Biochemist: The target is the SOUL heme-binding protein from fabids.

Target sequence: MGTVFGKISVETPNYKVIHSTALYEIRQYAPSVVAQFTYDPSDLKGNKDGGFTVLANYIGALGNPQNTKPEKIAMTAPVITKTQNPESEKIAMTAPVVTREEKGKRMVTMEFLLPAKYGKAEDAPKPVDERVVIREEGERKYGVVGFAGVATEEVVAEKVEKLKESLEKDGYKIIGDYILARYNPPWTLPPFRTNEVMIPIE

Starting minibinder sequence: EILEELREIARSLPSSVRDEFFKVIDYAEKQGYDESVLNTVKRILRQAKKAEDEKELQEKLNFAEEFMIFMAWEDENQ

Folding the sequences together gives this model.
Amino acid sequence: MGTVFGKISVETPNYKVIHSTALYEIRQYAPSVVAQFTYDPSDLKGNKDGGFTVLANYIGALGNPQNTKPEKIAMTAPVITKTQNPESEKIAMTAPVVTREEKGKRMVTMEFLLPAKYGKAEDAPKPVDERVVIREEGERKYGVVGFAGVATEEVVAEKVEKLKESLEKDGYKIIGDYILARYNPPWTLPPFRTNEVMIPIE
Amino acid sequence: EILEELREIARSLPSSVRDEFFKVIDYAEKQGYDESVLNTVKRILRQAKKAEDEKELQEKLNFAEEFMIFMAWEDENQ
């Protein structure tokens, strides 16, 4: 959360709250354009910032945009803490992790959502770095539960299981792995942290 | 050394963000992040130094914080 001083900053991805219960809410996100980078964590040679930096360079956040215009692109997703709307349309800032097993290897896909003015992939400037892929994401739905404190593996597993059970009981079809969203820098004291578990549904 | 360089840049920033940028640097030092990570922090600090107004300055601080959130994720998932 970059709201230490109540400042806005980046465009918030559009979503609607379709349904709310005491236990969770259903969010529907509008179609969006994303910049993706997929890598094998073992190939980074201990340079943990590699995936983040590749995308950061594409949008020009570190100076000198690595795209063909070049054009600085505002960082939009996931800027959830910037919404002051009481109906709270939030999206997690999370490192996207998509694991794909191939002979025991895991691949990580990281993505940044681009501002809404990029309605189609062709509207975004082409990356200079061929590892950056521009893709269109369709309309998406998630079941979401929020919680404070430290998101330990045990706590997260408990939240995921309960959310899965609630979604299935209410007739939703789960279509993928959960996402853990953390909204605060690691030095934020636990009682002041905001976390969300998000499970993609049909 | 690079950590002192980062702090020197942070000292030059407006008071509205200075303490929070020190927290970024302190966290990176505590975690023992290598020169690659520290150079990325340096690039963010340099962009903050070029900021023309408070909105842009807060955007750079937010980006540095997002980077540290990402790094904490990486630490936990490796």

Structural biologist: All the structures and outcomes here are predictions from a structural model, plausible but not verified by measurement.

Biochemist: What does F67W do in the binder's fourth helix?

Structural biologist: Phe67 rests against the target's Asp49 and Phe52. With tryptophan, predicted affinity is much lower. The new ring keeps both partners, but the binder shifts, and its Thr40 and Ile44 lose the target's Leu62. The indole is probably too bulky to fit without moving the helices.

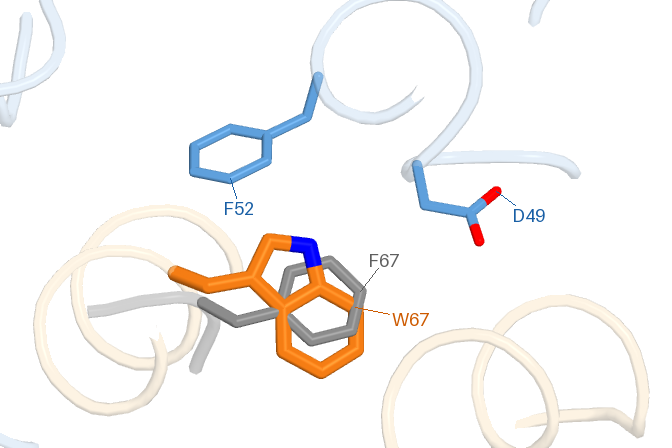
F67W beside target Asp49 and Phe52, with the old side chain gray, the new one orange and target residues blue. Here and below, any dashes link polar atoms that lie close in one sampled model; the text follows the consensus of the predictions, so the two can differ.

Biochemist: What about E74W, further along that helix?

Structural biologist: Glu74 hydrogen-bonds to the target's Tyr39. The predicted effect is strongly negative, and the binder has no reliable placement. A large ring cannot accept a hydrogen bond as a carboxylate does, and it may also crowd the site.

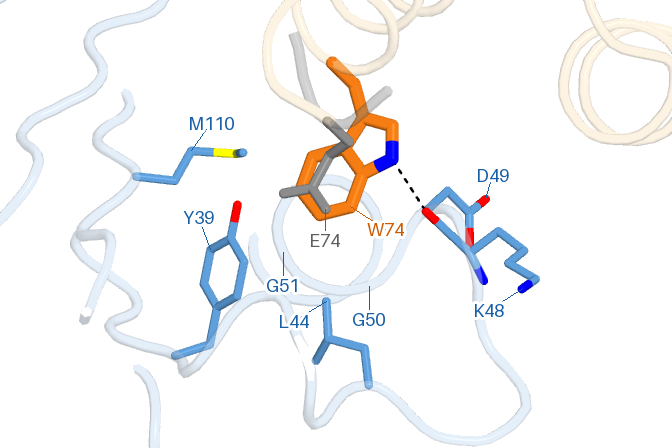
E74W with nearby target residues, including Tyr39, Lys48 and Met110.

Biochemist: And S16T?

Structural biologist: Ser16 sits in a binder loop and has no consistent contact with the target. This mutation is predicted to boost binding, so the design becomes the incumbent, the one we build on and compare against. Thr16 makes no steady contact either, so the contacts leave the gain unexplained.

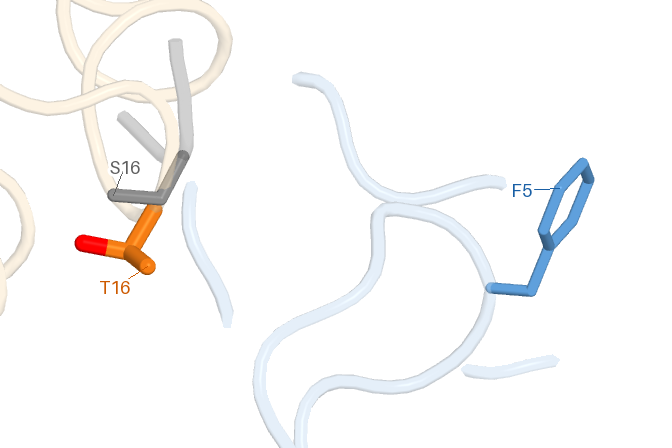
S16T shown with target Phe5.

Biochemist: How do Q47M and K55M fare together?

Structural biologist: Gln47, in the binder's third helix, lies against target Leu62, while Lys55, in the fourth, touches target Ile91. The pair makes a poorer predicted binder and is dropped. Met47 reaches target Leu62 and Gly63, but Met55 has no steady partner, and binder Ser36 loses target Asn47. Those losses may outweigh the added packing, though neither mutation can be blamed alone.

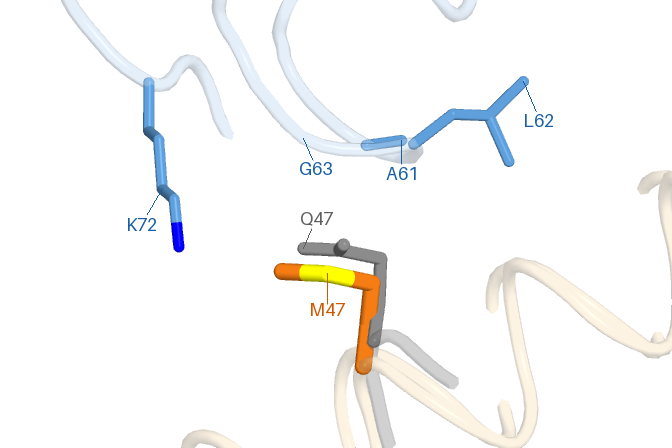
Q47M near target Ala61, Leu62, Gly63 and Lys72.

Biochemist: What happens with L61D?

Structural biologist: Leu61 is in the binder's fourth helix, without a stable target contact. The modelled interaction gets far weaker, and no dependable pose emerges. Lost contacts cannot explain that. The leucine may support the binder's own fold, where a charged residue that forms helices poorly would be disruptive.

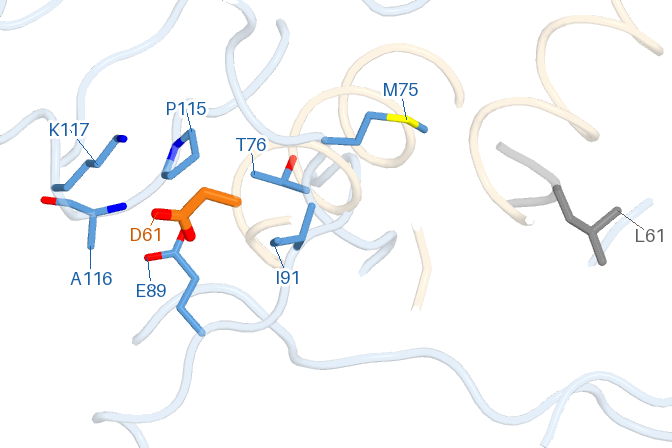
L61D laid onto the earlier design's pose, with target residues including Met75, Thr76 and Ile91.

Biochemist: What does F67Y give?

Structural biologist: The incumbent's Phe67 still lies against target Asp49 and Phe52. Predicted affinity is about the same, so phenylalanine stays. Tyr67 keeps that packing and hydrogen-bonds to Asp49, while binder Ser36 loses its own bond to that residue. Bonds also appear to target Thr3 and Ser9, without a net benefit. The site seems to tolerate a hydroxyl more easily than a second ring.

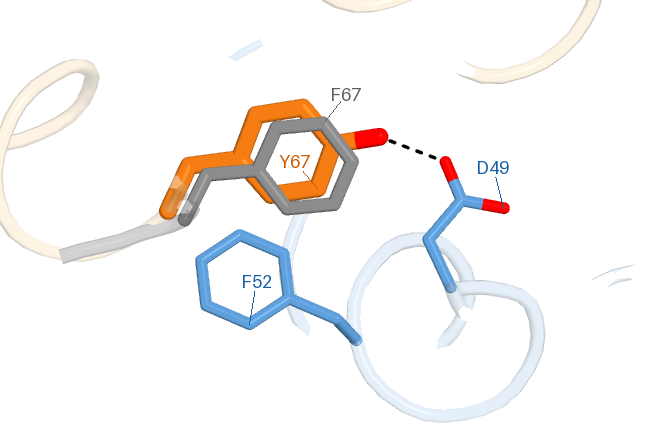
F67Y beside target Asp49 and Phe52.

Biochemist: And E74Y?

Structural biologist: This replaces the glutamate that bonds to target Tyr39 in the starting design. It is predicted to diminish binding sharply, leaving the binder's position uncertain. Tyrosine can form hydrogen bonds, so that ability alone seems insufficient. Glutamate's charge or shape may matter.

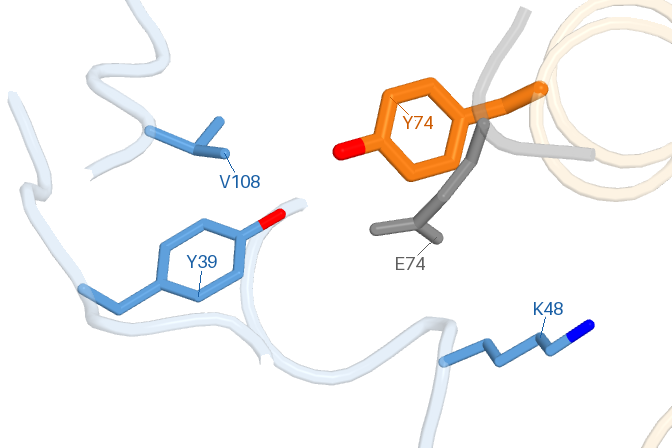
E74Y laid onto the earlier design's pose, with target Tyr39, Lys48 and Val108.

Biochemist: What about V37I with F63R?

Structural biologist: Val37, in the binder's third helix, only grazes target Asp49. Phe63, in the fourth, nestles among target Phe52, Ala56, Ala61, Met75 and Phe112. This design is a far poorer predicted binder, with no convincing pose. Burying a charge in that hydrophobic patch is a likely cause, although the isoleucine could contribute.

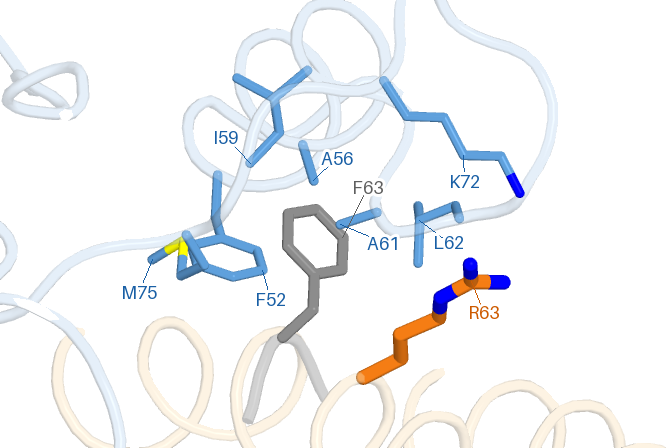
F63R among target residues including Phe52, Ala56, Ala61 and Met75.

Biochemist: What about F63V with I69R?

Structural biologist: Phe63 occupies that same patch, and Ile69, also in the binder's fourth helix, leans on target Asn184 and Pro185. Predicted affinity is higher, and both mutations join S16T in the incumbent. Val63 retains target Phe52, Ala61 and Met75. Arg69 lies along target Arg182 and hydrogen-bonds to the backbone of Arg182, Tyr183 and Asn184. Binder Glu66 also gains a bond to the backbone of target Val79.

Arginine's reach and multiple donors plausibly suit the carbonyls along that stretch, while valine keeps the patch nonpolar. Since the mutations arrive together, neither can take the credit alone.

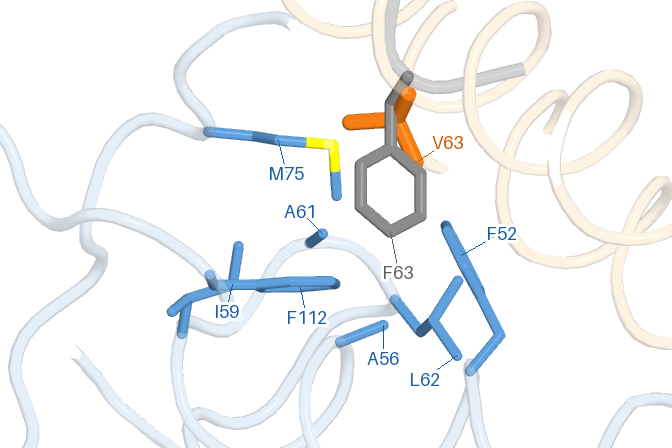
F63V among target residues including Phe52, Ala61, Met75 and Phe112.

Biochemist: How does M71L compare with that incumbent?

Structural biologist: Met71, in the binder's fourth helix, touches target Lys48 and Asp49. The predicted effect is neutral, and methionine stays. Leu71 keeps only Lys48, which also gains a salt bridge from binder Asp75. The loss and gain may offset each other.

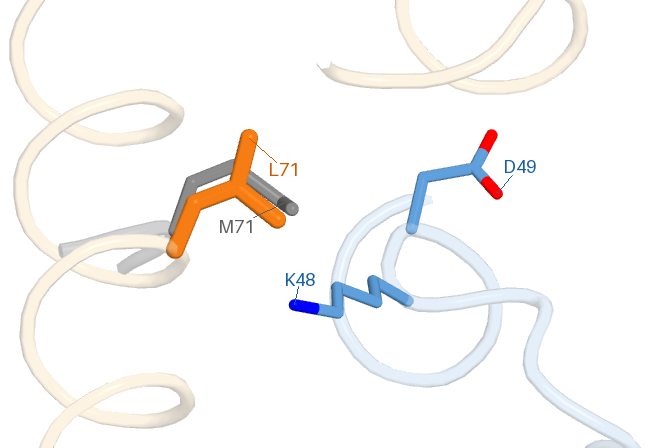
M71L beside target Lys48 and Asp49.

Biochemist: What does F67Y do in this background?

Structural biologist: Phe67 again contacts target Asp49 and Phe52. The modelled interaction is essentially unchanged, so the mutation is not kept. Here Tyr67 rests on Phe52 alone, without the hydrogen bond to Asp49. The ring's packing therefore looks like the consistent feature, with the hydroxyl adding little.

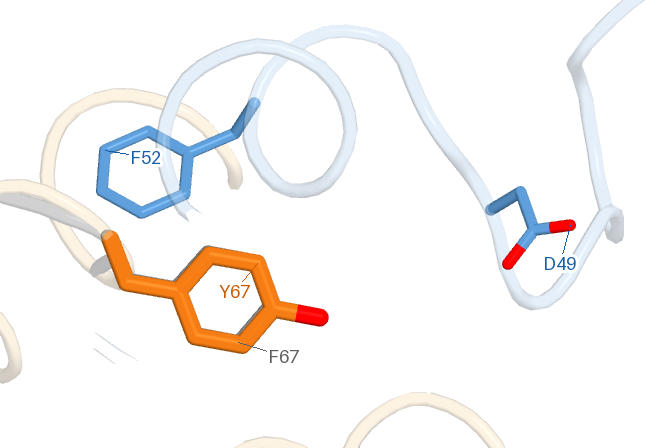
F67Y with target Asp49 and Phe52.

Biochemist: And E65D together with F70D?

Structural biologist: Both are in the binder's fourth helix, Glu65 against target Pro185 and Trp187, and Phe70 against target Phe52 and Met110. Predicted affinity is much lower. Asp65 keeps its partners, but Asp70 hardly reaches its own, and binder Glu66 loses its bond to target Val79. A short, charged side chain facing a hydrophobic surface is the likelier problem, though this design does not separate the two.

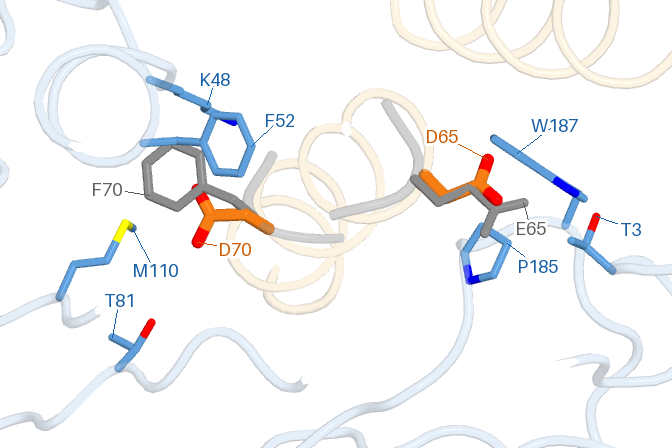
F70D and E65D with target residues including Phe52, Met110, Pro185 and Trp187.

Biochemist: What happens with E74G?

Structural biologist: In the incumbent, Glu74 only brushes target Tyr39 and Lys48. The predicted effect is strongly negative, with no trustworthy pose. Such light contacts do not account for it. Glycine may loosen the helix, but tryptophan and tyrosine are costly too, and all three remove a negative charge near target Lys48. That could be the shared cause.

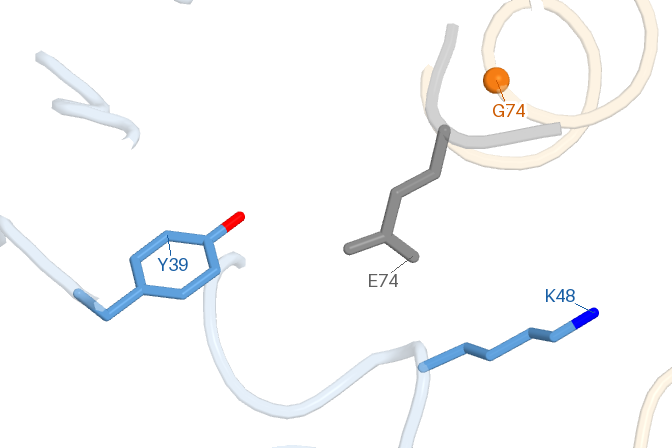
E74G laid onto the earlier design's pose, with target Tyr39 and Lys48.

Biochemist: How about E59N?

Structural biologist: Glu59, in the binder's fourth helix, makes marginal contact with target Ala74. Predicted binding holds level, and the incumbent stands. Asn59 settles against Ala74 and hydrogen-bonds to the backbone of target Met75. The new bond may merely repay the cost of displacing water.

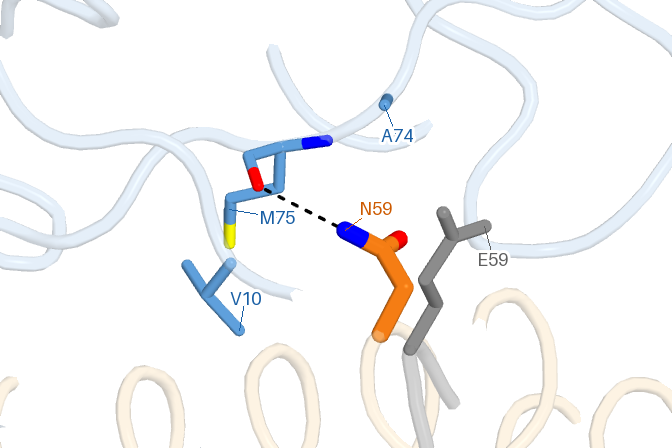
E59N near target Val10, Ala74 and Met75.

Biochemist: And F70V?

Structural biologist: Phe70 lies against target Phe52 and Met110. The valine design is an equally good predicted binder, or near enough, and is not carried forward. Val70 keeps Phe52 and trades Met110 for target Val79. This suggests that a nonpolar side chain is enough here, even without a ring.

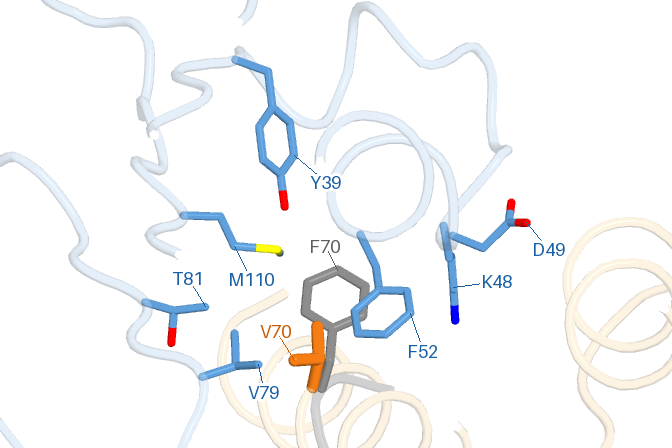
F70V with target residues including Phe52, Val79 and Met110.

Biochemist: What do V37I and F70K do together?

Structural biologist: Val37 skims target Lys48 and Asp49, while Phe70 covers target Phe52 and Met110. The modelled interaction gets much weaker, and the binder cannot be placed with confidence. Lysine's charge probably suits this surface no better than aspartate's. However, V37I is never examined alone, so its share is unknown.

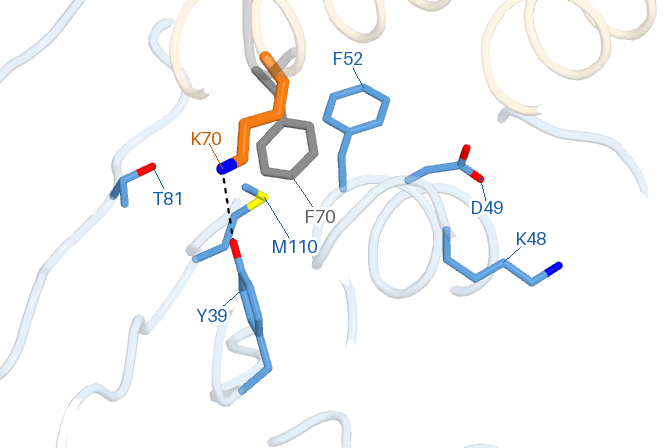
F70K with target residues including Lys48, Phe52 and Met110.

Biochemist: What about V24A?

Structural biologist: Val24, in the binder's second helix, sits against target Trp187. Alanine is predicted to diminish binding greatly, and no clear pose remains. Trimming the valine may leave a gap beside the tryptophan, or loosen the binder helices that surround it.

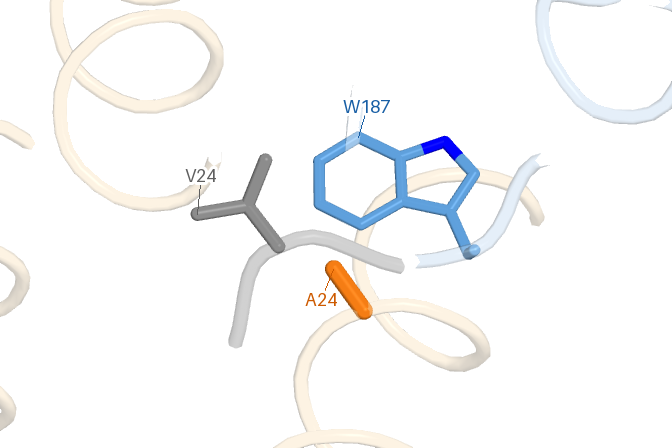
V24A beside target Trp187.

Biochemist: And E66L with M71A?

Structural biologist: Glu66, in the binder's fourth helix, contacts target Met75, Pro78 and Val79 and hydrogen-bonds to the Val79 backbone. Met71 touches target Lys48 and Asp49. Predicted affinity is far lower, with no reliable arrangement of the complex. Leucine's side chain cannot make that hydrogen bond, and alanine offers little packing, so either or both could be responsible.

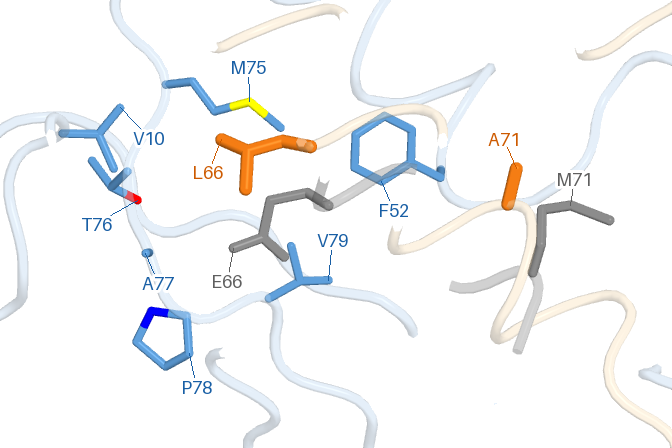
E66L and M71A with target residues including Phe52, Met75, Pro78 and Val79.

Biochemist: Which design is best overall?

Structural biologist: The one carrying S16T, F63V and I69R. It is a far better predicted binder than the starting design, and its interface is modelled with confidence.

Final sequence: EILEELREIARSLPSTVRDEFFKVIDYAEKQGYDESVLNTVKRILRQAKKAEDEKELQEKLNVAEEFMRFMAWEDENQ

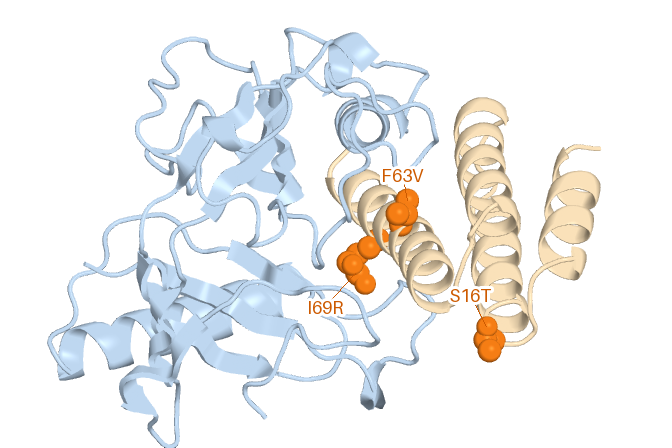
The whole final complex, with the target pale blue, the binder pale orange and the side chains that differ from the start as orange spheres.

Biochemist: So what does this target want from a binder?

Structural biologist: The predictions favor a helix with a nonpolar face against target Phe52 and its neighbors. That means valine or phenylalanine at binder positions 63 and 70, phenylalanine or tyrosine at 67, and methionine or leucine at 71. A second patch gathers binder Val24, Tyr27 and Met68 around target Trp187, while the third helix covers target Leu62.

Around that packing, they favor long polar side chains that reach the target's backbone, as binder Glu66 and Arg69 do, although arginine's benefit is seen only alongside Val63. They also favor glutamate at 74 and threonine at 16, for reasons the contacts leave open.

They argue against tryptophan at 67, alanine at 24, aspartate at 61, and aromatics or glycine at 74. Charges at 63 and 70 look unfavorable too, though that evidence comes from paired mutations. An extra hydrogen bond, as at 59 or 67, does not by itself promise higher predicted affinity.